# Substitutions in a minibinder designed against a peptidase inhibitor family I36 protein

The starting design is an 84-residue minibinder that lays a set of β-strands across strands and loops of its target, a peptidase inhibitor family I36 protein. All structures and changes in binding described here are computed, and none has been checked by experiment.

Target sequence: MRKHVLGTLAGAGALAGVMITAPAAHAEPDPPGCPKGYFCAYSEPDQRGTLLMKTAGDWSGEIHSVGSVFNNGYVFPGADHIDLSYGYTTSVRHICLHYNPGPGQYKANIIYATIGTVKWRGEC

Starting design: DDDDDDDVTVTEESATPEFVRYAVRDANGEVVAKMVVNRETKTLFVGIPYRGDIYHFTVQVPSAKPTVADLKAILRALRAEIAQ

The predicted pose of the binder on its target:
Amino acid sequence: MRKHVLGTLAGAGALAGVMITAPAAHAEPDPPGCPKGYFCAYSEPDQRGTLLMKTAGDWSGEIHSVGSVFNNGYVFPGADHIDLSYGYTTSVRHICLHYNPGPGQYKANIIYATIGTVKWRGEC
Amino acid sequence: DDDDDDDVTVTEESATPEFVRYAVRDANGEVVAKMVVNRETKTLFVGIPYRGDIYHFTVQVPSAKPTVADLKAILRALRAEIAQ
Repeated sequence: MRKHVLGTLAGAGALAGVMITAPAAHAEPDPPGCPKGYFCAYSEPDQRGTLLMKTAGDWSGEIHSVGSVFNNGYVFPGADHIDLSYGYTTSVRHICLHYNPGPGQYKANIIYATIGTVKWRGEC
Repeated sequence: DDDDDDDVTVTEESATPEFVRYAVRDANGEVVAKMVVNRETKTLFVGIPYRGDIYHFTVQVPSAKPTVADLKAILRALRAEIAQ
């Protein structure tokens, strides 16, 4: 039944027709307006809409109605993950974002929250 | 959630061809949820403030434009999930 990929042998998909390709462990393409080295925030989920801010350094303030964020930082131990704070009115959440491509979470849909702080850090 | 659907107001805050934004407020005007539907994928993204934190959910919906009743029902289910 089935297509057990005949992955290791002459079996069709595995060794002969198989994708013996390690997925390249490299970053997903830069989101719109977010070159490598930057943390970016967008007005809609999934890095859609308009770019509301980008920063290569620590930032604090208020950016309202943020739909999504993306950490496209360089690999740089000690300063490549993001402590992000964002909120609605009196509720605030802090998350830590890995750099693209992971393996940890490097993007988030925060659904029209206000970003308060972006702080570059080491490992989450 | 003793004050069911009648105690919250759902407002469409904006709409593009791809995204419709909603805010849900209680009778005091406080935000109890923010939502956005991606009309292309029929995916609803939800943020719910609760006891000083914010909970996020992604829900598949059967329509690119959910009714107010649908949105309230989803919110009720998600609040119950948070409260357990």

On one side of the interface, binder Phe19 rests against target Glu44, Pro45 and Arg48. Binder Arg21 forms a salt bridge with target Glu44 and hydrogen bonds to the target's Ser43 backbone and Tyr112. Binder Val36 and Phe45 cover target Pro45 and Ile111, while binder Lys34 lies against target Tyr88 and Tyr112.

On the other side, binder Pro49 meets target Tyr88, and binder Ile54 spans the target strands carrying Tyr86 and Arg93. Binder Gly52 shares a backbone hydrogen bond with target Val92, binder Asp53 pairs with target Arg93, and binder His56 hydrogen bonds to target Tyr86. Each mutant is compared with the parent sequence, meaning the best design up to that point.

## Val46→Ser/Ile54→Phe

Val46→Ser/Ile54→Phe gives a large predicted loss of binding. Binder Phe54 reaches target Ala113 but gives up the isoleucine's contacts with target Gly87 and Ser91, and the backbone bond from binder Gly52 disappears. The ring may be too bulky to let the chains sit together. Binder position 46 only grazes target Ile111 in either form, although serine could also weaken the binder's strand.

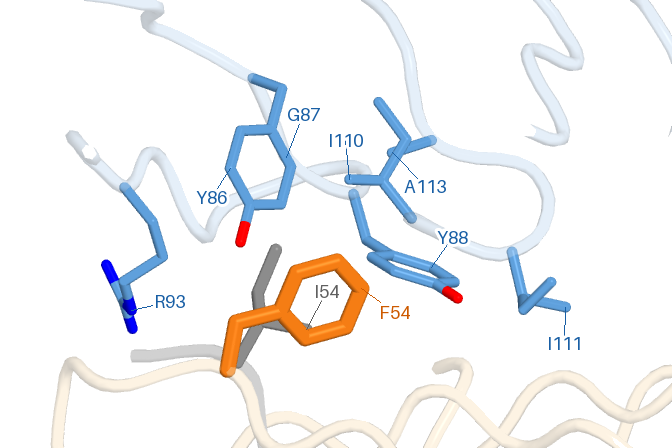
Ile54→Phe near target Tyr86, Tyr88 and Arg93, with the old side chain in gray, the new one in orange and target residues in blue. The close-ups each come from a single predicted structure, whose polar contacts are dashed; the discussion ignores those that don't recur across predictions.

## Glu18→Asp/Lys34→Ile

A large loss is predicted for Glu18→Asp/Lys34→Ile, and the mutant cannot be placed reliably on the target. In the parent sequence, binder Glu18 hardly reaches target Arg48, whereas binder Lys34 lies along target Tyr88 and Tyr112. A short, branched isoleucine may fail to replace that flexible chain.

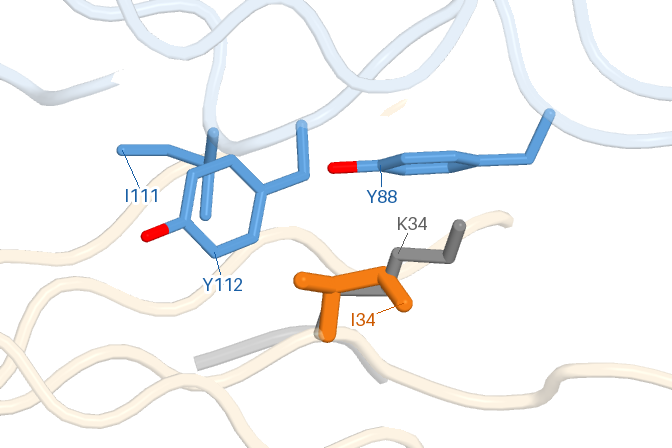
Lys34→Ile beside target Tyr88, Ile111 and Tyr112.

## Phe45→Asp/Gly47→Ile

Phe45→Asp/Gly47→Ile brings a steep predicted loss, with no dependable model of the complex. Aspartate puts a charge where the binder's ring covered nonpolar target Pro45 and Ile111. Isoleucine adds bulk where glycine just brushed target Tyr88 and Ile111. Either change could disrupt the fit.

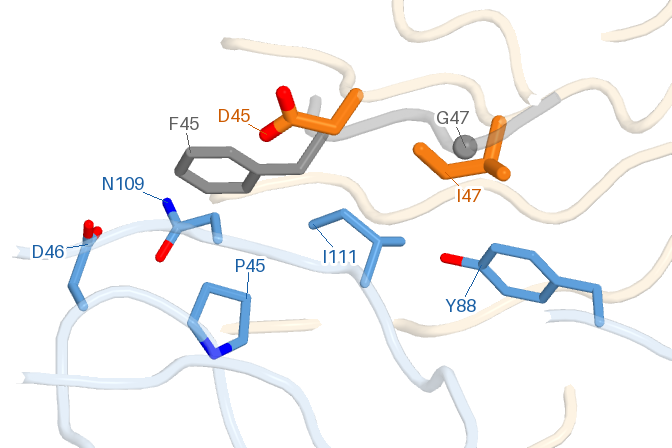
Phe45→Asp/Gly47→Ile with target Pro45, Tyr88 and Ile111.

## His56→Met

His56→Met yields a predicted gain and is carried forward. The binder gives up a hydrogen bond to target Tyr86, keeps its packing against target Tyr86 and Ile110, and now also reaches target Ile111. A flexible, nonpolar side chain appears to suit this hydrophobic patch well enough to outweigh the lost bond.

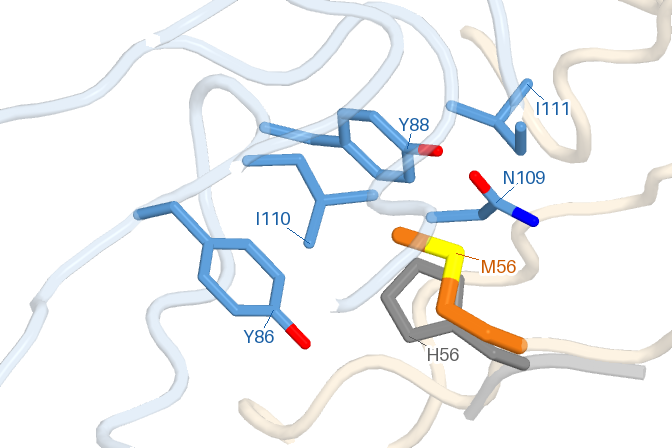
His56→Met among target Tyr86, Ile110 and Ile111.

## Arg21→His

On its own, Arg21→His causes a large predicted loss. Binder His21 still touches and hydrogen bonds to target Glu44 and Tyr112, but the salt bridge and the bond to the target's Ser43 backbone are gone. A new salt bridge between binder Glu18 and target Arg48 does not compensate. Arginine's reach and charged guanidinium group both seem to matter.

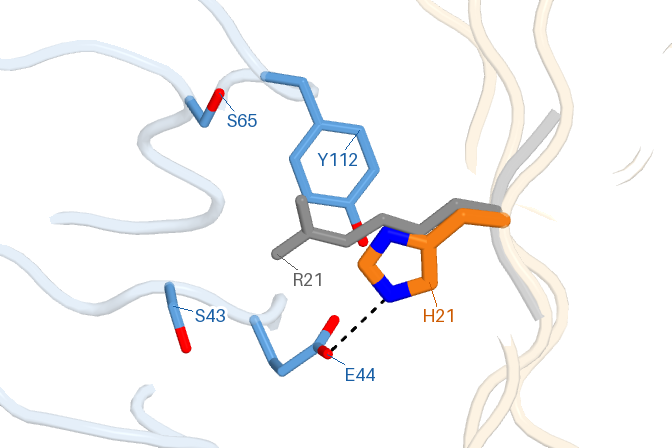
Arg21→His facing target Ser43, Glu44 and Tyr112.

## Val36→Met

The prediction for Val36→Met is a large loss, and the binding arrangement becomes uncertain. Binder Val36 sits against target Pro45, Ile111 and Tyr112 in the middle of the interface. The longer methionine probably does not fit there, despite being hydrophobic.

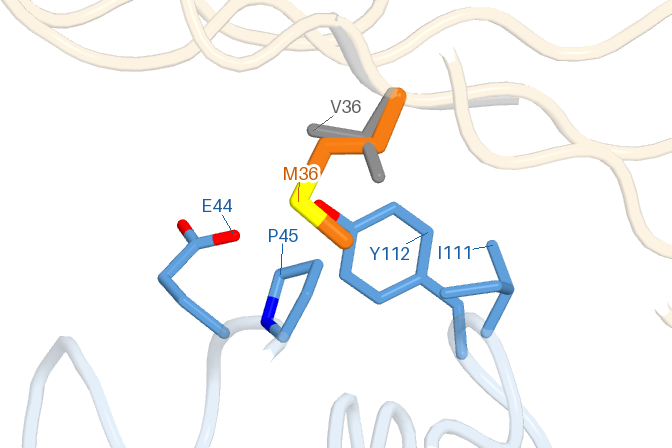
Val36→Met with target Pro45, Ile111 and Tyr112.

## Glu18→Trp/Arg21→Met/Gly52→Thr

Glu18→Trp/Arg21→Met/Gly52→Thr shows a large predicted loss and has no trustworthy bound model. Methionine cannot reproduce the polar bonds of binder Arg21, which may be explanation enough. Threonine could also distort the binder loop that bonds to target Val92, and the contribution of tryptophan is unknown.

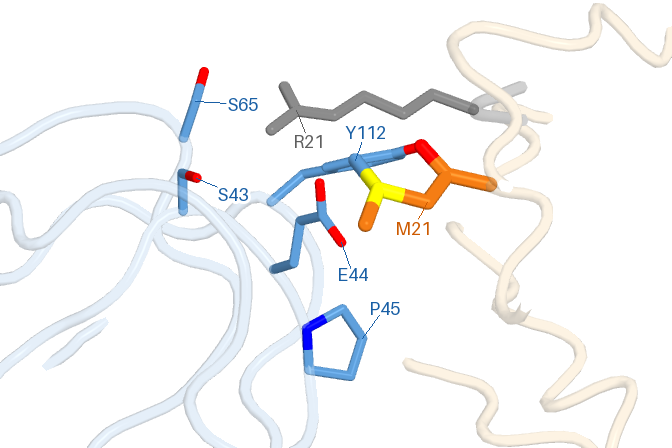
Arg21→Met near target Ser43, Glu44 and Tyr112.

## Arg21→Val/Ile54→His/Met56→Leu

With Arg21→Val/Ile54→His/Met56→Leu, the predicted loss is large and the binder's placement is unresolved. Valine removes the group that pairs with target Glu44, while histidine brings a polar ring to the surface around target Tyr86 and Tyr88. The milder change to leucine cannot be judged in this company.

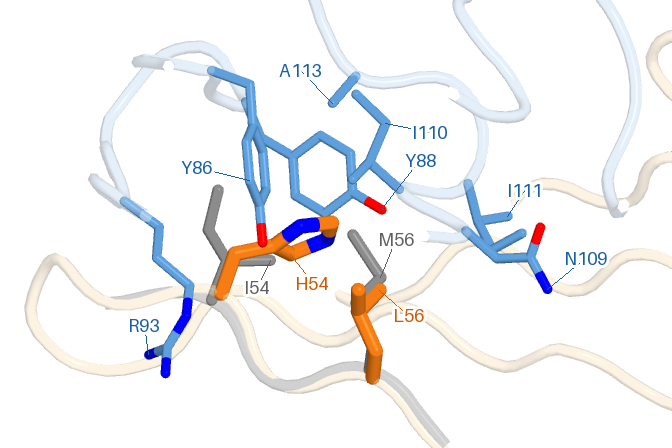
Ile54→His/Met56→Leu beside target Tyr86, Tyr88, Ile110 and Ile111.

## Glu18→Asp/Phe45→Tyr

Glu18→Asp/Phe45→Tyr produces a predicted gain, and both substitutions enter the parent sequence. Binder Tyr45 preserves the ring's packing against target Pro45, Asn109 and Ile111 and adds contact and a hydrogen bond with target Asp46. Binder Asp18 forms a salt bridge with target Arg48, although binder Ile54 loses a backbone hydrogen bond with target Arg93. Either new polar interaction could underlie the gain.

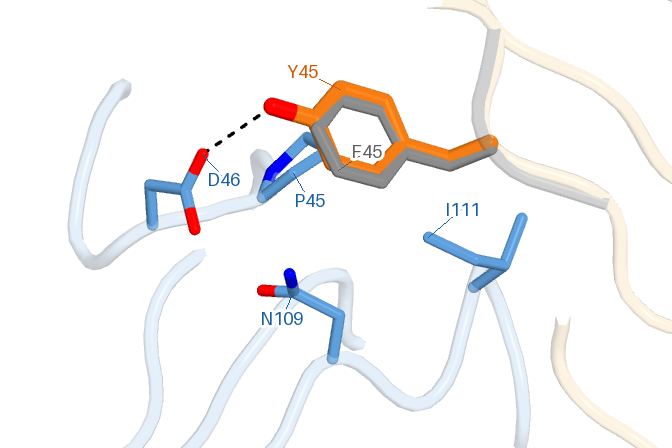
Phe45→Tyr with target Pro45, Asp46, Asn109 and Ile111.

## Asp18→Glu/Val20→Thr/Met56→Asp

A predicted loss follows from Asp18→Glu/Val20→Thr/Met56→Asp. Binder Glu18 keeps the salt bridge to target Arg48, and binder position 20 has no lasting contact with the target. Binder Asp56 hydrogen bonds to target Tyr86 but abandons methionine's packing against target Tyr86, Ile110 and Ile111, which is the likeliest cause. Binder Lys34 also lets go of target Tyr112.

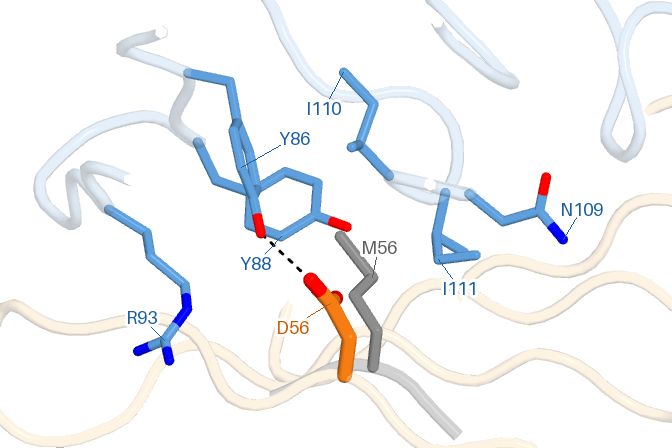
Met56→Asp near target Tyr86, Ile110 and Ile111.

## Val36→Thr/Asp53→Gly/Ile54→Glu

Val36→Thr/Asp53→Gly/Ile54→Glu incurs a large predicted loss, and no convincing complex emerges. Two nonpolar packing residues of the binder become polar or charged, and glycine removes the carboxylate that paired with target Arg93. All three changes are plausibly harmful, but their effects cannot be separated.

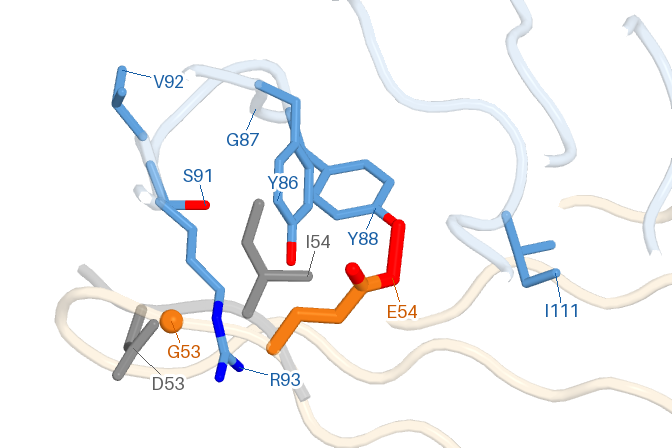
Asp53→Gly/Ile54→Glu with target Tyr86, Tyr88, Ser91 and Arg93.

## Asp7→Lys/Asp18→Glu

Asp7→Lys/Asp18→Glu leaves predicted binding essentially unchanged, so the parent sequence stays. Binder position 7, in the first helix, does not engage the target in either form. Binder Glu18 only skims target Arg48 here, without the salt bridge. That bridge therefore seems to contribute little, which points indirectly to binder Tyr45 as the source of the gain it shared with Asp18.

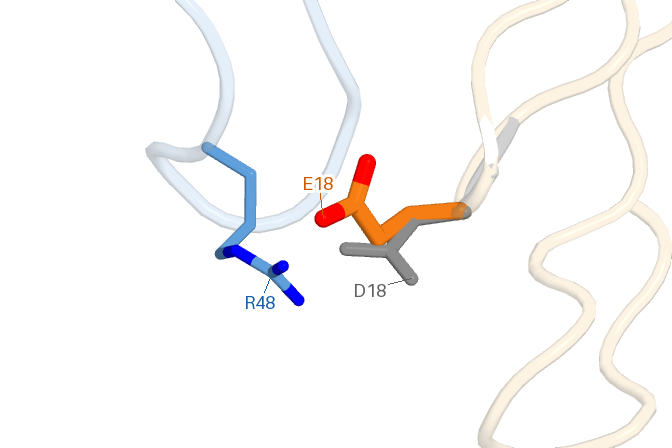
Asp18→Glu beside target Arg48.

## Tyr45→Phe/Met56→Phe

For Tyr45→Phe/Met56→Phe, the computed result is a large loss. Binder position 45 no longer touches or bonds to target Asp46. Binder Phe56 meets the same target residues as methionine, but neighboring binder Ile54 loses its packing against target Val92 and Arg93 while regaining a backbone bond with the latter. The rigid ring may shift this strand of the binder.

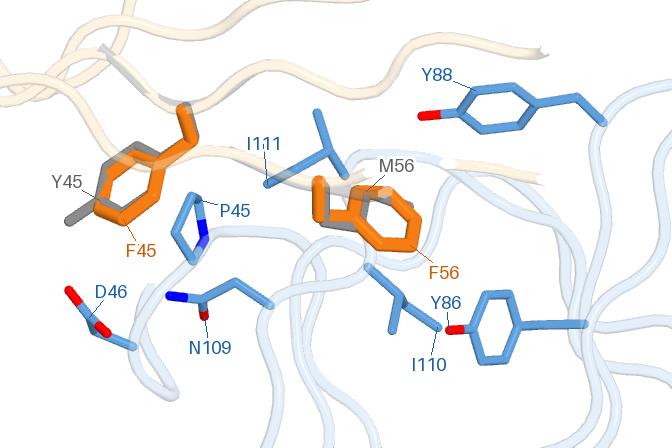
Tyr45→Phe/Met56→Phe with target Pro45, Asp46, Tyr86 and Ile111.

## Tyr45→Phe/Met56→Asp

Tyr45→Phe/Met56→Asp results in a predicted loss. The bond to target Asp46 is absent, and binder Asp56 trades hydrophobic packing for a hydrogen bond to target Tyr86. This mutant differs from the preceding one only at binder position 56 and loses less, suggesting that a bulky ring there costs more than a small charged group.

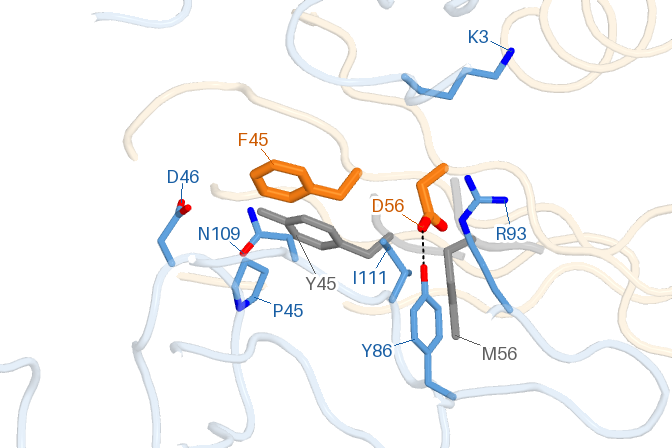
Tyr45→Phe/Met56→Asp near target Pro45, Asp46, Tyr86 and Ile111.

## Arg21→Phe/Glu40→Tyr

Arg21→Phe/Glu40→Tyr leads to a heavy predicted loss. Binder Phe21 leans on target Glu44 and Tyr112 but makes none of arginine's polar bonds. Binder Tyr40 drops the salt bridge that glutamate makes with target Arg48 in the parent sequence. Binder Lys34 and Val36 also lose packing, and new contacts from binder Glu13 and Thr16 evidently do not make up the difference.

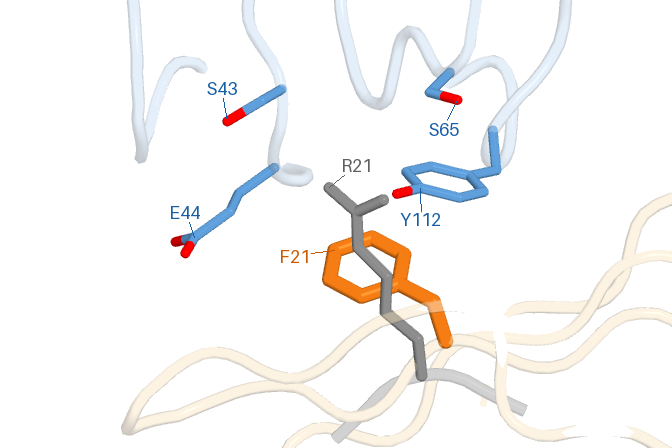
Arg21→Phe facing target Ser43, Glu44 and Tyr112.

## Glu40→Lys/Tyr45→Phe

A loss is predicted for Glu40→Lys/Tyr45→Phe. Reversing the charge at binder position 40 ends its salt bridge with target Arg48. Binder Phe45 retains all of tyrosine's packing partners but cannot hydrogen bond to target Asp46. One or both missing polar interactions probably account for the result.

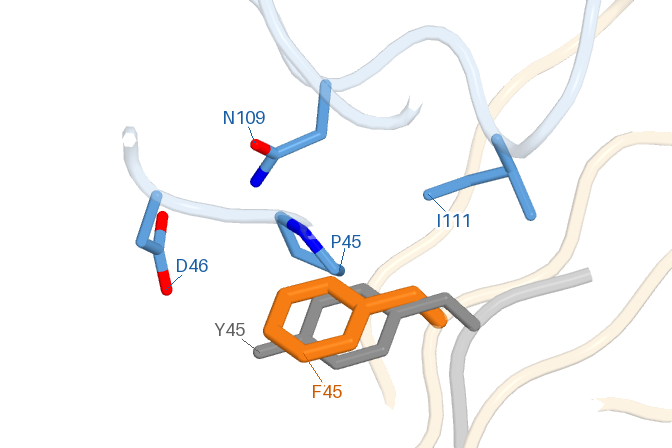
Tyr45→Phe among target Pro45, Asp46, Asn109 and Ile111.

## Pro17→Lys/Asp18→Glu/Val36→Ala

Pro17→Lys/Asp18→Glu/Val36→Ala gives a predicted gain and becomes the parent sequence. Binder position 17 makes no persistent target contact, and binder Glu18 maintains the salt bridge to target Arg48. Binder Ala36 still meets target Pro45 and Tyr112 but no longer Ile111. Target Tyr112 also loses its hydrogen bond with binder Arg21 and its contacts with binder Lys34. These contacts do not explain the gain; a looser loop or less crowding at the center is possible.

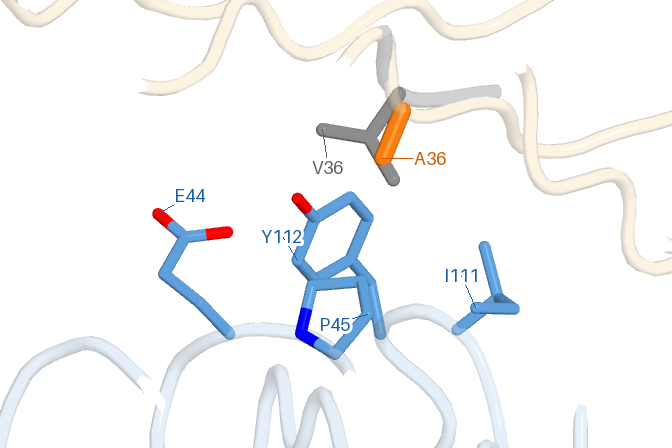
Val36→Ala with target Pro45, Ile111 and Tyr112.

## Phe19→Ile/Arg21→Thr/Lys34→Tyr

Phe19→Ile/Arg21→Thr/Lys34→Tyr suffers a large predicted loss and lacks a reliable bound structure. The shorter residues at binder positions 19 and 21 probably release the target loop from Ser43 to Arg48. Tyrosine at binder position 34 may additionally crowd target Tyr88.

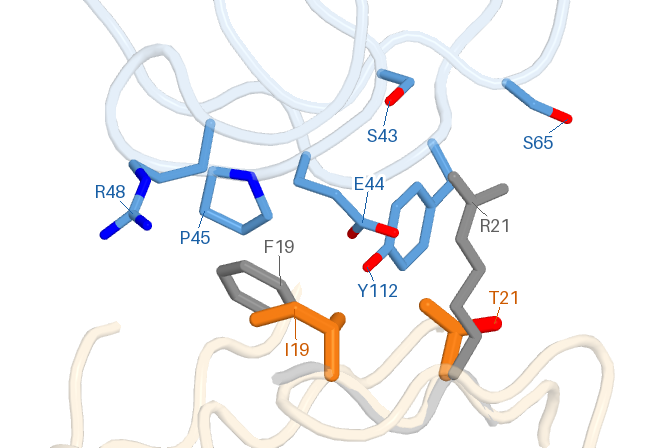
Phe19→Ile/Arg21→Thr near target Glu44, Pro45, Arg48 and Tyr112.

## Arg21→Lys/Asp53→His

Arg21→Lys/Asp53→His comes out as a predicted loss. Binder Lys21 stays against target Tyr112 but bonds to target Ser65 instead of Ser43 and Glu44, so positive charge alone does not seem to replace arginine. Binder His53 forfeits the salt bridge to target Arg93, and the adjacent backbone bond between binder Gly52 and target Val92 also goes. Both sites may contribute.

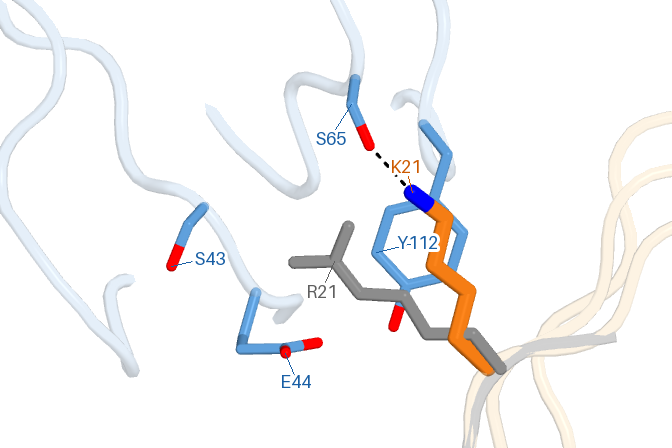
Arg21→Lys with target Ser43, Glu44, Ser65 and Tyr112.

## Pro17→Lys/Val36→Ala/Phe45→Tyr/His56→Met

The best design overall carries Pro17→Lys/Val36→Ala/Phe45→Tyr/His56→Met, with binder position 18 back at its original glutamate. It shows a large predicted gain over the starting design, and its interface is modelled with confidence.

Final design: DDDDDDDVTVTEESATKEFVRYAVRDANGEVVAKMAVNRETKTLYVGIPYRGDIYMFTVQVPSAKPTVADLKAILRALRAEIAQ

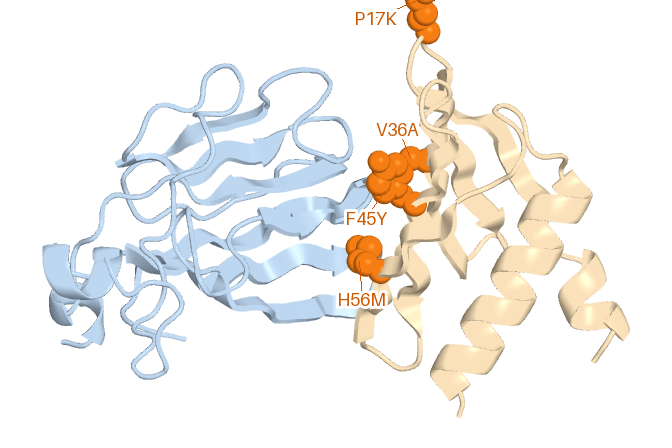
The whole final complex, with the target in pale blue, the binder in pale orange and side chains that differ from the start as orange spheres.

## What the target wants from a binder

The predictions favor a closely fitted nonpolar center bordered by specific polar bonds. Around target Pro45 and Ile111, they favor a small side chain at binder position 36 and an aromatic ring at binder position 45, preferably a tyrosine that can reach target Asp46. Along target Tyr86, Tyr88 and Ile110, they favor aliphatic residues, namely binder Ile54 and the flexible Met56.

Among the polar contacts, the clearest preference is for binder Arg21, which engages target Ser43, Glu44 and Tyr112 together; every mutant replacing it shows a predicted loss. Binder Phe19, Lys34, Glu40, Gly52 and Asp53 also appear worth keeping, although they are changed only in combination. Either acidic residue serves at binder position 18.

The predictions argue against extra bulk at binder positions 36, 54 and 56, and against acidic residues at binder positions 45, 54 and 56, with much of this evidence coming from combined substitutions. A hydrogen bond appears useful when it adds to existing packing, as with binder Tyr45, and a poor exchange when it replaces packing, as with binder Asp56.